# Fitting a minibinder to the helices of a phasin

A site that mixes greasy side chains with amides, hydroxyls and charges poses an awkward chemical problem. A binder has to cover hydrophobic surface without stranding polar groups away from water. Here that surface belonged to a phasin family protein from Rhodospirillales, and the binder was a helical miniprotein of 75 residues.

Target sequence: MAKAATKTGNPFLDGDFTAFMDVSKFTEQFEVPDFSKMTEKFAVPGVDASAIMESQKRNMEAIVQANRLSFEGTQALMHRQGEIVRQAVEEASRAVQSLSSAGTPDEVMSKQAELVKDSFERTLSNVRELAEMGAKSNQDAVEVLNKRVSESLEELKSQIKATAKK

Starting binder: LSEQERQFLRLVRRLIEGAEELQEEEEEEVENDEGGSEEEKEHIIKIIRALVKIHVPGLIPALLAQFLYNSFLFN

Structure prediction before any mutation:
């Protein structure tokens, strides 16, 4: 199952990423920041530069918050993964000890089958838990950005309306 | 595409389409205004376009940075 072709799961190789975006507009925004260019970008005649700067400040704050949530989620995942690995080592140690004390060939085979079953079930549960933690962390960060998109559009509308009022 | 990648692309789409819709609506209101001179209408339309050009790119790098960060961590 994990050996599925990566080509279908990787949007960069499939080109799907560029199909959703105008690459030329996207690259225009990666210009190296220049103090005079920052002033030009926000100097729109007849528009309150303070409102534009506040909107950009809120953009930066949303980035910081989304990154903080992603970082905290990564820390939680790493901590939980470490606990899982430690538990797996302890279980492997107990499994070796249990097999060493088993008597007959039938008892060894039965014990071995039980250990394999328990290990498989625990692995599935652990994979599910880590996946759920990762999904939750991603959703929290995406929600911060989703809220900022809505706020940015409302600010754009307000700034346009203020200009049109004379 | 993973679910995370789809969520990111939906955010980008929302921003771009929302800004384009708003630009079209506001430009139409300016064009239909009976009280404005042609020169005044042209000036306001230029301001609308400038504001859109400031707002949309102001957030795109953040969305891409978050997308790449998540792809790196969960890849």
């Amino acid at each position: 199952m994990a050996k599925a072709a990566t080509k279908t799961g990787n949007p960069f190789l499939d080109g799907d990423f560029t199909a959703f975006m105008d690459v030329s507009k996207f690259t225009e925004q990666f210009e190296v920041p220049d103090f005079s260019k920052m002033t030009e970008k926000f100097a729109v005649p007849g528009v309150d530069a303070s409102a534009i700067m506040e909107s950009q400040k809120r953009n930066m704050e949303a980035i910081v918050q989304a990154n903080r949530l992603s970082f905290e989620g990564t820390q939680a995942l790493m901590h939980r993964q470490g606990e899982i690995v430690r538990q797996a080592v302890e279980e492997a140690s107990r499994a070796v000890q249990s097999l060493s004390s088993a008597g007959t060939p039938d008892e060894v085979m039965s014990k071995q089958a039980e250990l394999v079953k328990d290990s498989f079930e625990r692995t599935l549960s652990n994979v599910r838990e880590l996946a759920e933690m990762g999904a939750k962390s991603n959703q929290d960060a995406v929600e911060v950005l989703n809220k900022r998109v809505s706020e940015s559009l409302e600010e754009l509308k307000s700034q346009i309306k203020a200009t049109a009022k004379k | 595409l993973s679910e995370q990648e789809r969520q990111f692309l939906r955010l980008v789409r929302r921003l771009i389409e929302g800004a384009e819709e708003l630009q079209e609506e506001e430009e139409e209101e300016v064009e239909n205004d009976e009280g404005g001179s042609e020169e005044e209408k042209e000036h306001i339309i230029k301001i609308i376009r400038a504001l859109v050009k400031i707002h949309v790119p102001g957030l795109i790098p953040a969305l891409l940075a978050q997308f790449l960060y998540n792809s790196f961590l969960f890849n």

Initially, the binder's first helix ran along the target from Asn138 to Lys161. Its second helix touched that stretch too, along with target residues between Phe26 and Leu77. Each variant was made from the best design so far, the incumbent, and compared with it. All structures and binding effects here were inferred by computation, not observed.

## E29I

Variant E29I was predicted to preserve affinity. Binder Glu29, in the first helix, had formed a salt bridge with target Lys161. Isoleucine found no lasting partner, and the binder shifted. The bridge seemed dispensable, perhaps because binder Glu26 also paired with that lysine. The starting design remained the incumbent.

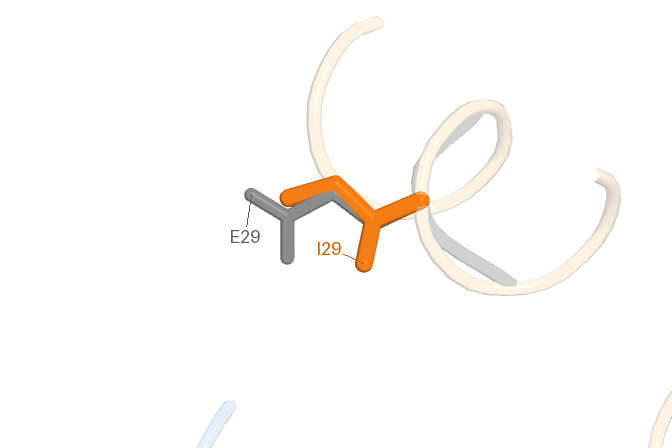
E29I with the old binder overlaid on the new pose, the old side chain in gray and the new in orange; target residues, blue in close-ups, are too distant to appear here. In every panel, a dashed line is a polar contact in that particular model; some don't hold up in repeat predictions, and the text doesn't count them.

## Q4T

Under Q4T, predicted affinity held steady. Near the start of the binder's first helix, threonine rested against target Asn138 as glutamine had. The pose moved, and hydrogen bonds from binder Gln7 to target Asn138 and from the binder's Gly58 backbone to target Asn59 disappeared at little apparent cost. The mutation was not kept.

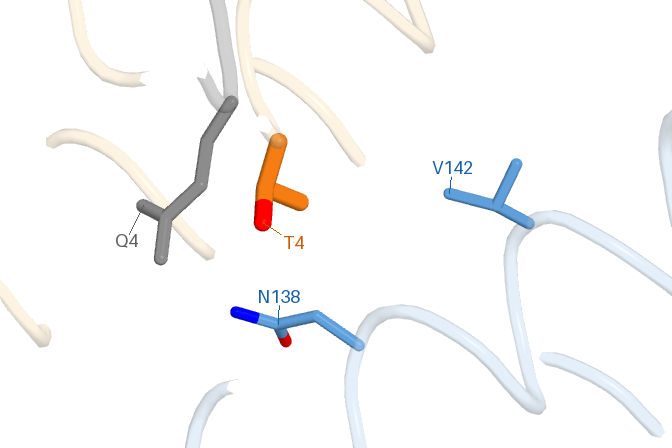
Q4T beside target Asn138 and Val142, with the old binder overlaid on the new pose.

## V12A+L59Q

For V12A+L59Q, the computed call was far worse, and no reliable binding arrangement emerged. Binder Leu59, in the second helix, had nestled against target Asn59, Arg148 and Val149, where a polar glutamine may have been costly to bury. Binder Val12 had no regular target contact, but shrinking it could have loosened the binder's own fold. Either mutation might have been responsible, and both were dropped.

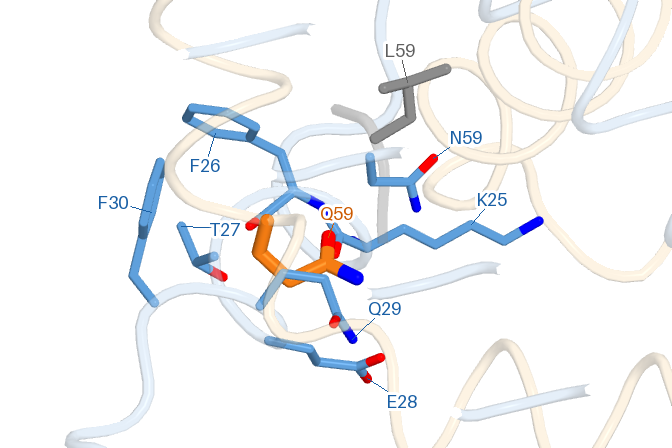
L59Q overlaid on the earlier design's pose, near target Phe26, Phe30 and Asn59.

## L1Y

The predicted verdict on L1Y was inconsequential. Neither leucine nor tyrosine at the binder's N-terminal tip engaged the target consistently, so the ring apparently had little to add. The incumbent stayed.

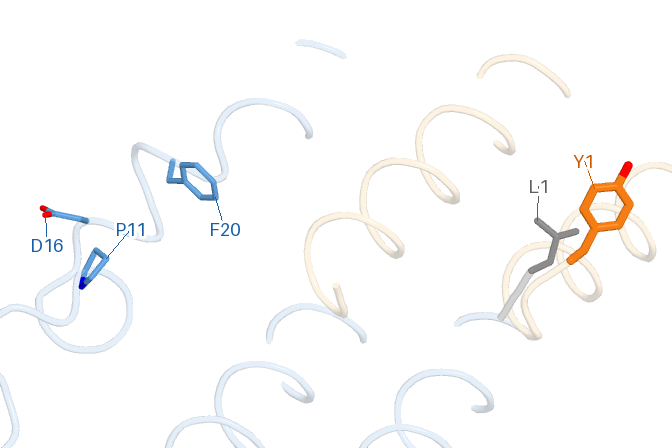
L1Y with target Pro11, Asp16 and Phe20.

## H55D

After H55D, the modelled interface was plausibly far less stable, and the binder could not be placed with confidence. Binder His55, in the second helix, had leaned on target Glu155 and Leu156 and hydrogen-bonded to target Gln159. Aspartate probably reached too little of that surface while bringing a negative charge close to the glutamate. It was discarded.

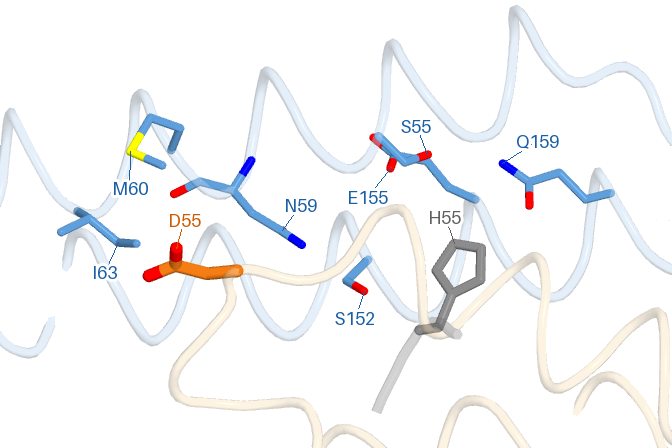
H55D overlaid on the earlier design's pose, among target Ser152, Glu155 and Gln159.

## L64T

Variant L64T was classed as affinity-preserving in the prediction. Binder Leu64, in the second helix, had touched target Phe26, and the smaller threonine let go. Binder Ile60 still covered that ring, which may explain the tolerance, and binder Ile47 picked up target Val44. The incumbent was unchanged.

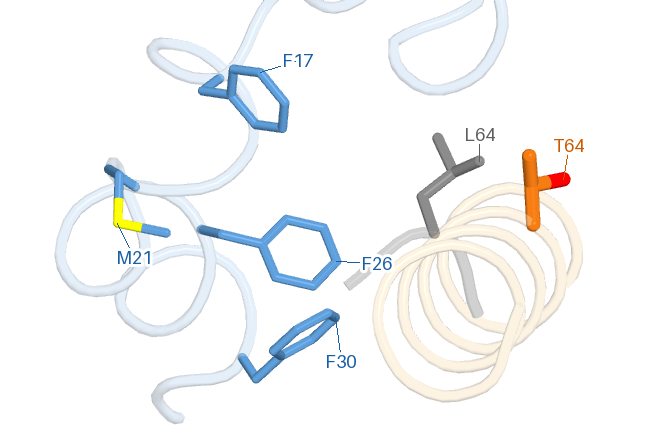
L64T with target Phe17, Met21, Phe26 and Phe30.

## E5M+I54D

Under E5M+I54D, predicted affinity fell steeply. Binder position 5 had no lasting target contact with either side chain. In the second helix, however, binder Ile54 had sat against target Phe42 and Ile52, and aspartate retained only Phe42. Binder Ala50 and Leu51 also lost target Val44 and Val47, respectively. A charge in this oily patch was the likelier cause, though it was not tested alone. Neither mutation was kept.

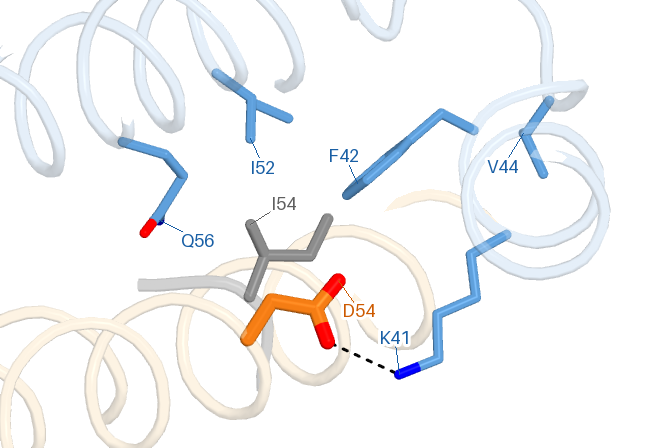
I54D near target Phe42, Val44 and Ile52.

## Q66H

For Q66H, the computed call was better. Late in the binder's second helix, Gln66 had lain against target Ala66 and Leu145 and hydrogen-bonded to target Ser70. Histidine preserved the packing but bonded to target Asn67 instead.

Nearby, binder Phe67 gained target Leu145, binder Tyr69 moved from target Ser70 to Asn67, and binder Leu73 reached target Ser70. A flat, less flexible ring that could still hydrogen-bond may have suited this partly polar surface. Q66H became the incumbent.

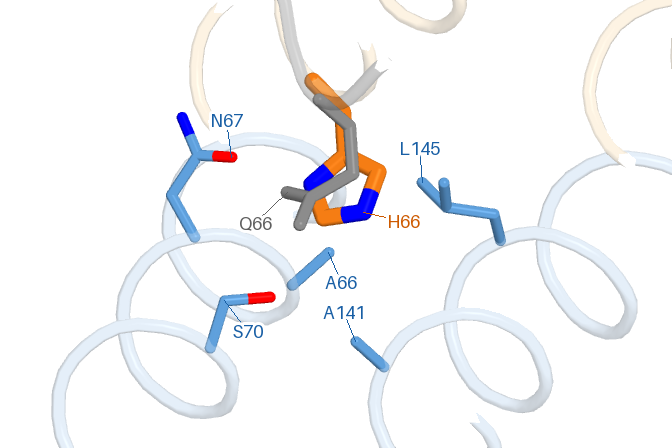
Q66H among target Ala66, Asn67, Ser70 and Leu145.

## I47G+F67I

The predicted verdict on I47G+F67I was detrimental. Both mutations removed bulk from the binder's second helix. Glycine only grazed target Val44 and Thr163, which isoleucine had covered, while binder position 67 lost target Leu145 and the pose shifted. Lost packing at either site, or glycine's tendency to weaken helices, could have accounted for the decline. The Q66H design stayed.

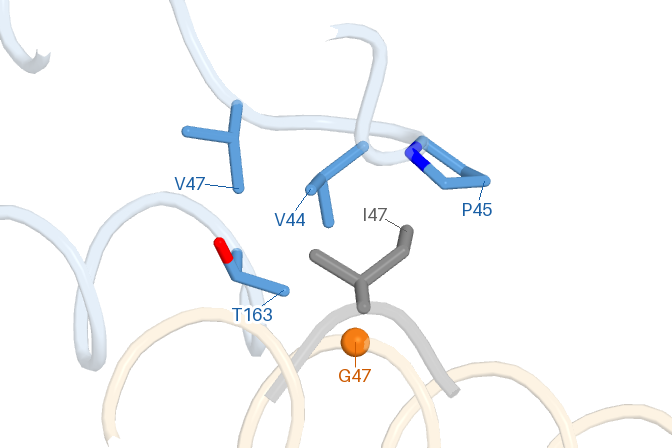
I47G near target Val44, Pro45, Val47 and Thr163.

## Q7K+L11W

The modelled interface after Q7K+L11W was plausibly much less stable, with no dependable placement of the binder. In its first helix, Gln7 had hydrogen-bonded to target Asn138, and its Leu11 had fitted against target Leu145 and Asn146. Tryptophan may have been too bulky, or lysine a poor substitute for the amide. The pair was dropped without their effects being separated.

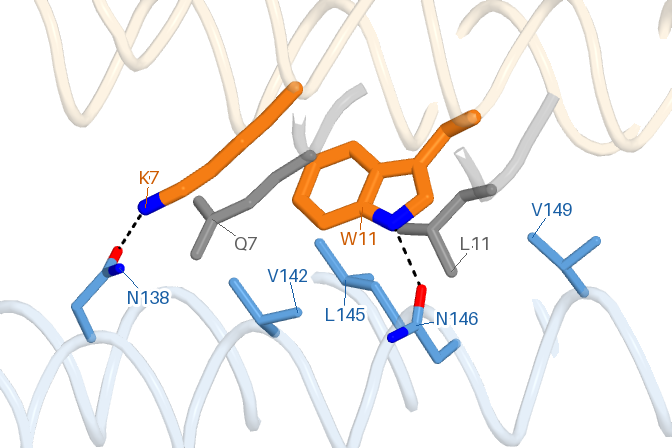
Q7K+L11W alongside target Asn138, Val142, Leu145 and Asn146.

## I48R

Variant I48R was predicted to lower affinity sharply. Binder Ile48, in the second helix, had met target Ile160. Arginine still touched it and even added a hydrogen bond to target Thr163, but the binder shifted. The contacts alone did not explain so large a loss; crowding or partial burial of the charge was a possibility. Isoleucine stayed.

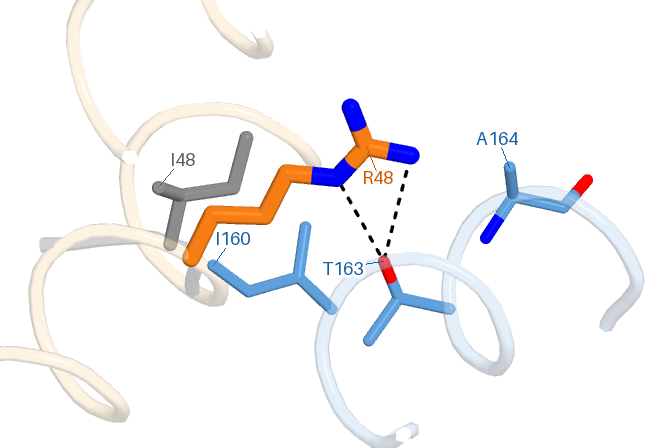
I48R near target Ile160, Thr163 and Ala164, with the old binder overlaid on the new pose.

## I47R+A62W

Under I47R+A62W, predicted affinity went up. In the second helix, binder Ile47 had touched target Val44 and Thr163. Arginine instead lay along the target's loop at Gly46 and Val47 and hydrogen-bonded to target Thr163, including its backbone.

Binder Ala62 had reached only target Ile63, whereas tryptophan also covered target Met60, as a broad ring could on a hydrophobic surface. This comparison alone could not apportion the credit. Both mutations joined Q66H in the incumbent.

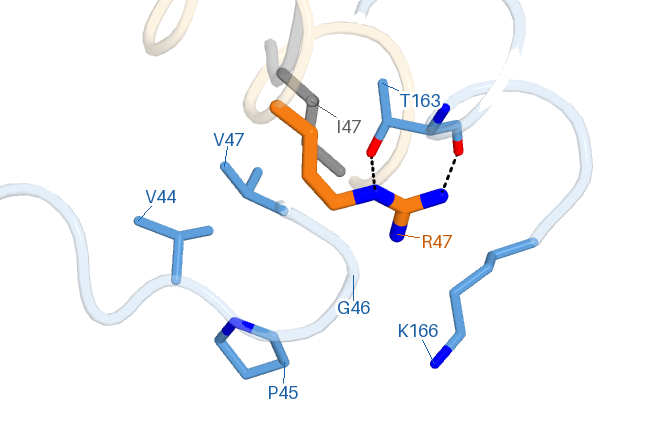
I47R with target Val44, Gly46, Val47 and Thr163.

## L22I+L59V

For L22I+L59V, the computed call was no real difference. In the first helix, binder Ile22 kept leucine's contacts with target Leu153, Leu156 and Lys157. The shorter binder Val59 lost target Arg148 and Val149 and merely brushed target Asn59 and Ser152. As the pose adjusted, new hydrogen bonds from binder His55 to target Ser152 and from the binder's Gly58 backbone to target Gln56 may have compensated. The pair was not adopted.

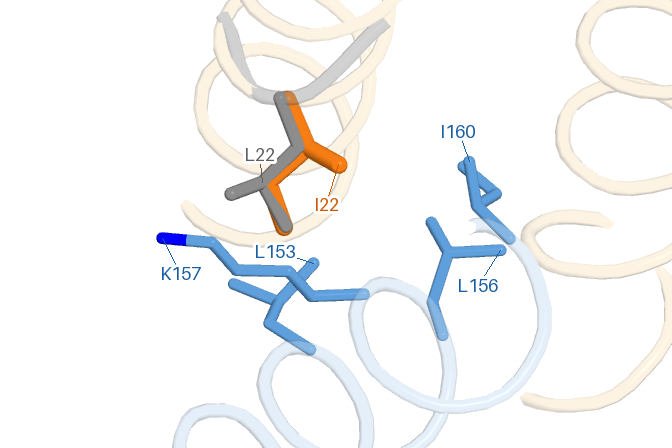
L22I near target Leu153, Leu156, Lys157 and Ile160, with the old binder overlaid on the new pose.

## R47I

The predicted verdict on the reversion R47I was inconsequential. Back at binder position 47, isoleucine touched target Gly46, Val47 and Thr163 without arginine's hydrogen bonds. Because this variant differed from the Q66H design only by A62W, it pointed to tryptophan as the main source of the preceding gain. The incumbent retained Arg47.

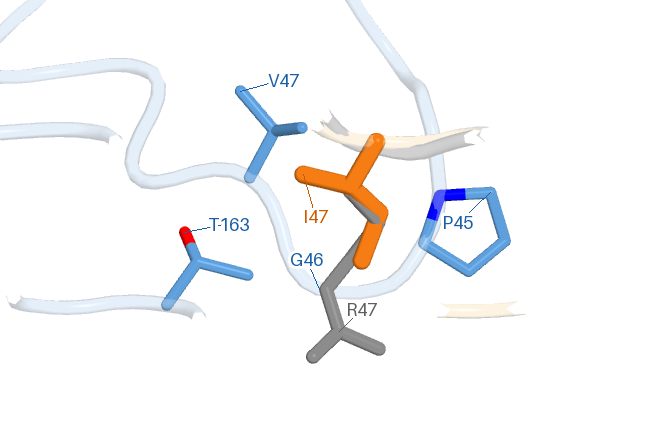
R47I near target Gly46, Val47 and Thr163, with the old binder overlaid on the new pose.

## R14F+I16Q

After R14F+I16Q, the modelled interface was plausibly as stable as before. In the first helix, binder Arg14 had hydrogen-bonded to target Asn146 and Ser150 while touching target Val149. Phenylalanine gave up the bonds but covered target Val149 and Leu153, perhaps an even trade of polar for hydrophobic contact. Binder position 16 had no steady partner on the target before or after. Neither mutation was carried forward.

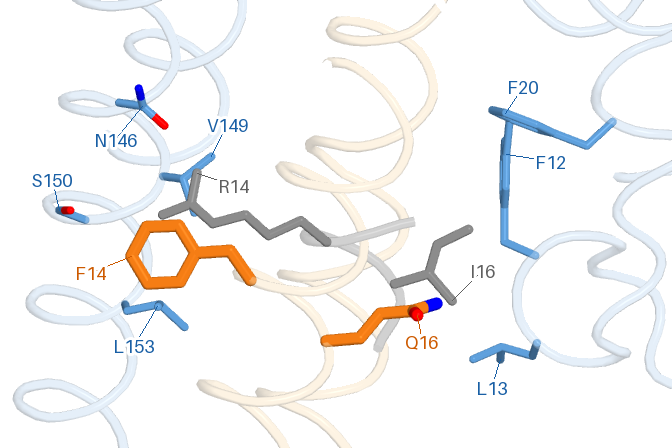
R14F+I16Q with target residues including Asn146, Val149, Ser150 and Leu153.

## L51E+P61E

Variant L51E+P61E was predicted to leave affinity intact. In the second helix, binder Leu51 had contacted target Val47, Ile52, Gln159, Ile160 and Thr163. Glutamate lost the isoleucines but hydrogen-bonded to the threonine. Binder Glu61 reached target Val32, whereas proline had made no lasting contact. These gains, or relief of a proline's strain on the helix, may have offset the lost packing. The incumbent stood.

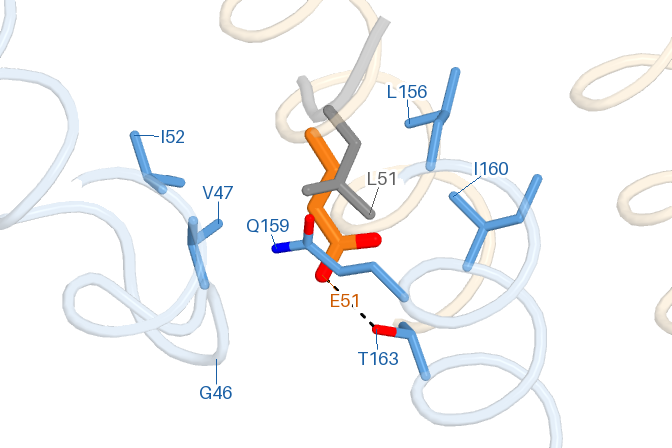
L51E among target Val47, Ile52, Gln159, Ile160 and Thr163.

## Q66H+I47R+A62W and what this target wanted

The best design carried Q66H+I47R+A62W. It was predicted to bind far better than the start, with a confidently modelled interface.

Final binder: LSEQERQFLRLVRRLIEGAEELQEEEEEEVENDEGGSEEEKEHIIKRIRALVKIHVPGLIPWLLAHFLYNSFLFN

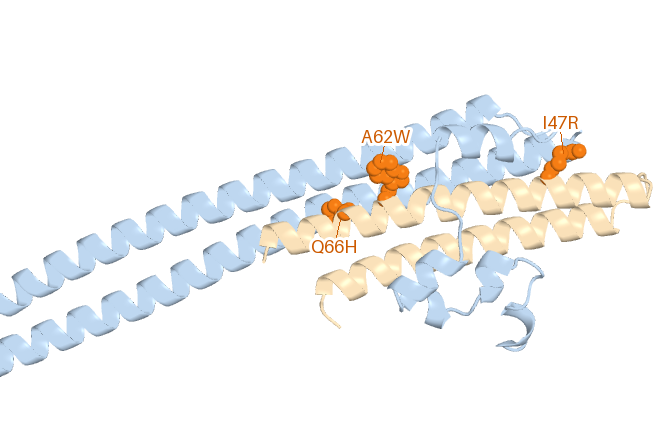
The final complex, with the target in pale blue, the binder in pale orange and the side chains that differ from the start as orange spheres.

The predictions favored a hydrophobic binder face, with Leu11, Leu15, Leu22, Ile48 and Leu59 along the target helix from Leu145 to Ile160, and binder Ile54 against target Phe42 and Ile52. Where the surface was mixed, they favored side chains that both packed and hydrogen-bonded: binder His55 at target Gln159, and binder His66 at target Asn67. A large aromatic at binder position 62 appeared to suit target Met60 and Ile63.

Binder positions 1, 4, 29 and 64 tolerated the substitutions tried, and 47 accepted isoleucine or arginine. Within paired mutations, the binder also accommodated Phe14, Ile22, Glu51 and Val59.

The clearest things to avoid in the binder were aspartate at 55 and arginine at 48. The predictions also disfavored variants with aspartate at 54, glutamine at 59, lysine at 7 plus tryptophan at 11, or reduced bulk at 47 and 67, though each of those warnings rested on a paired change.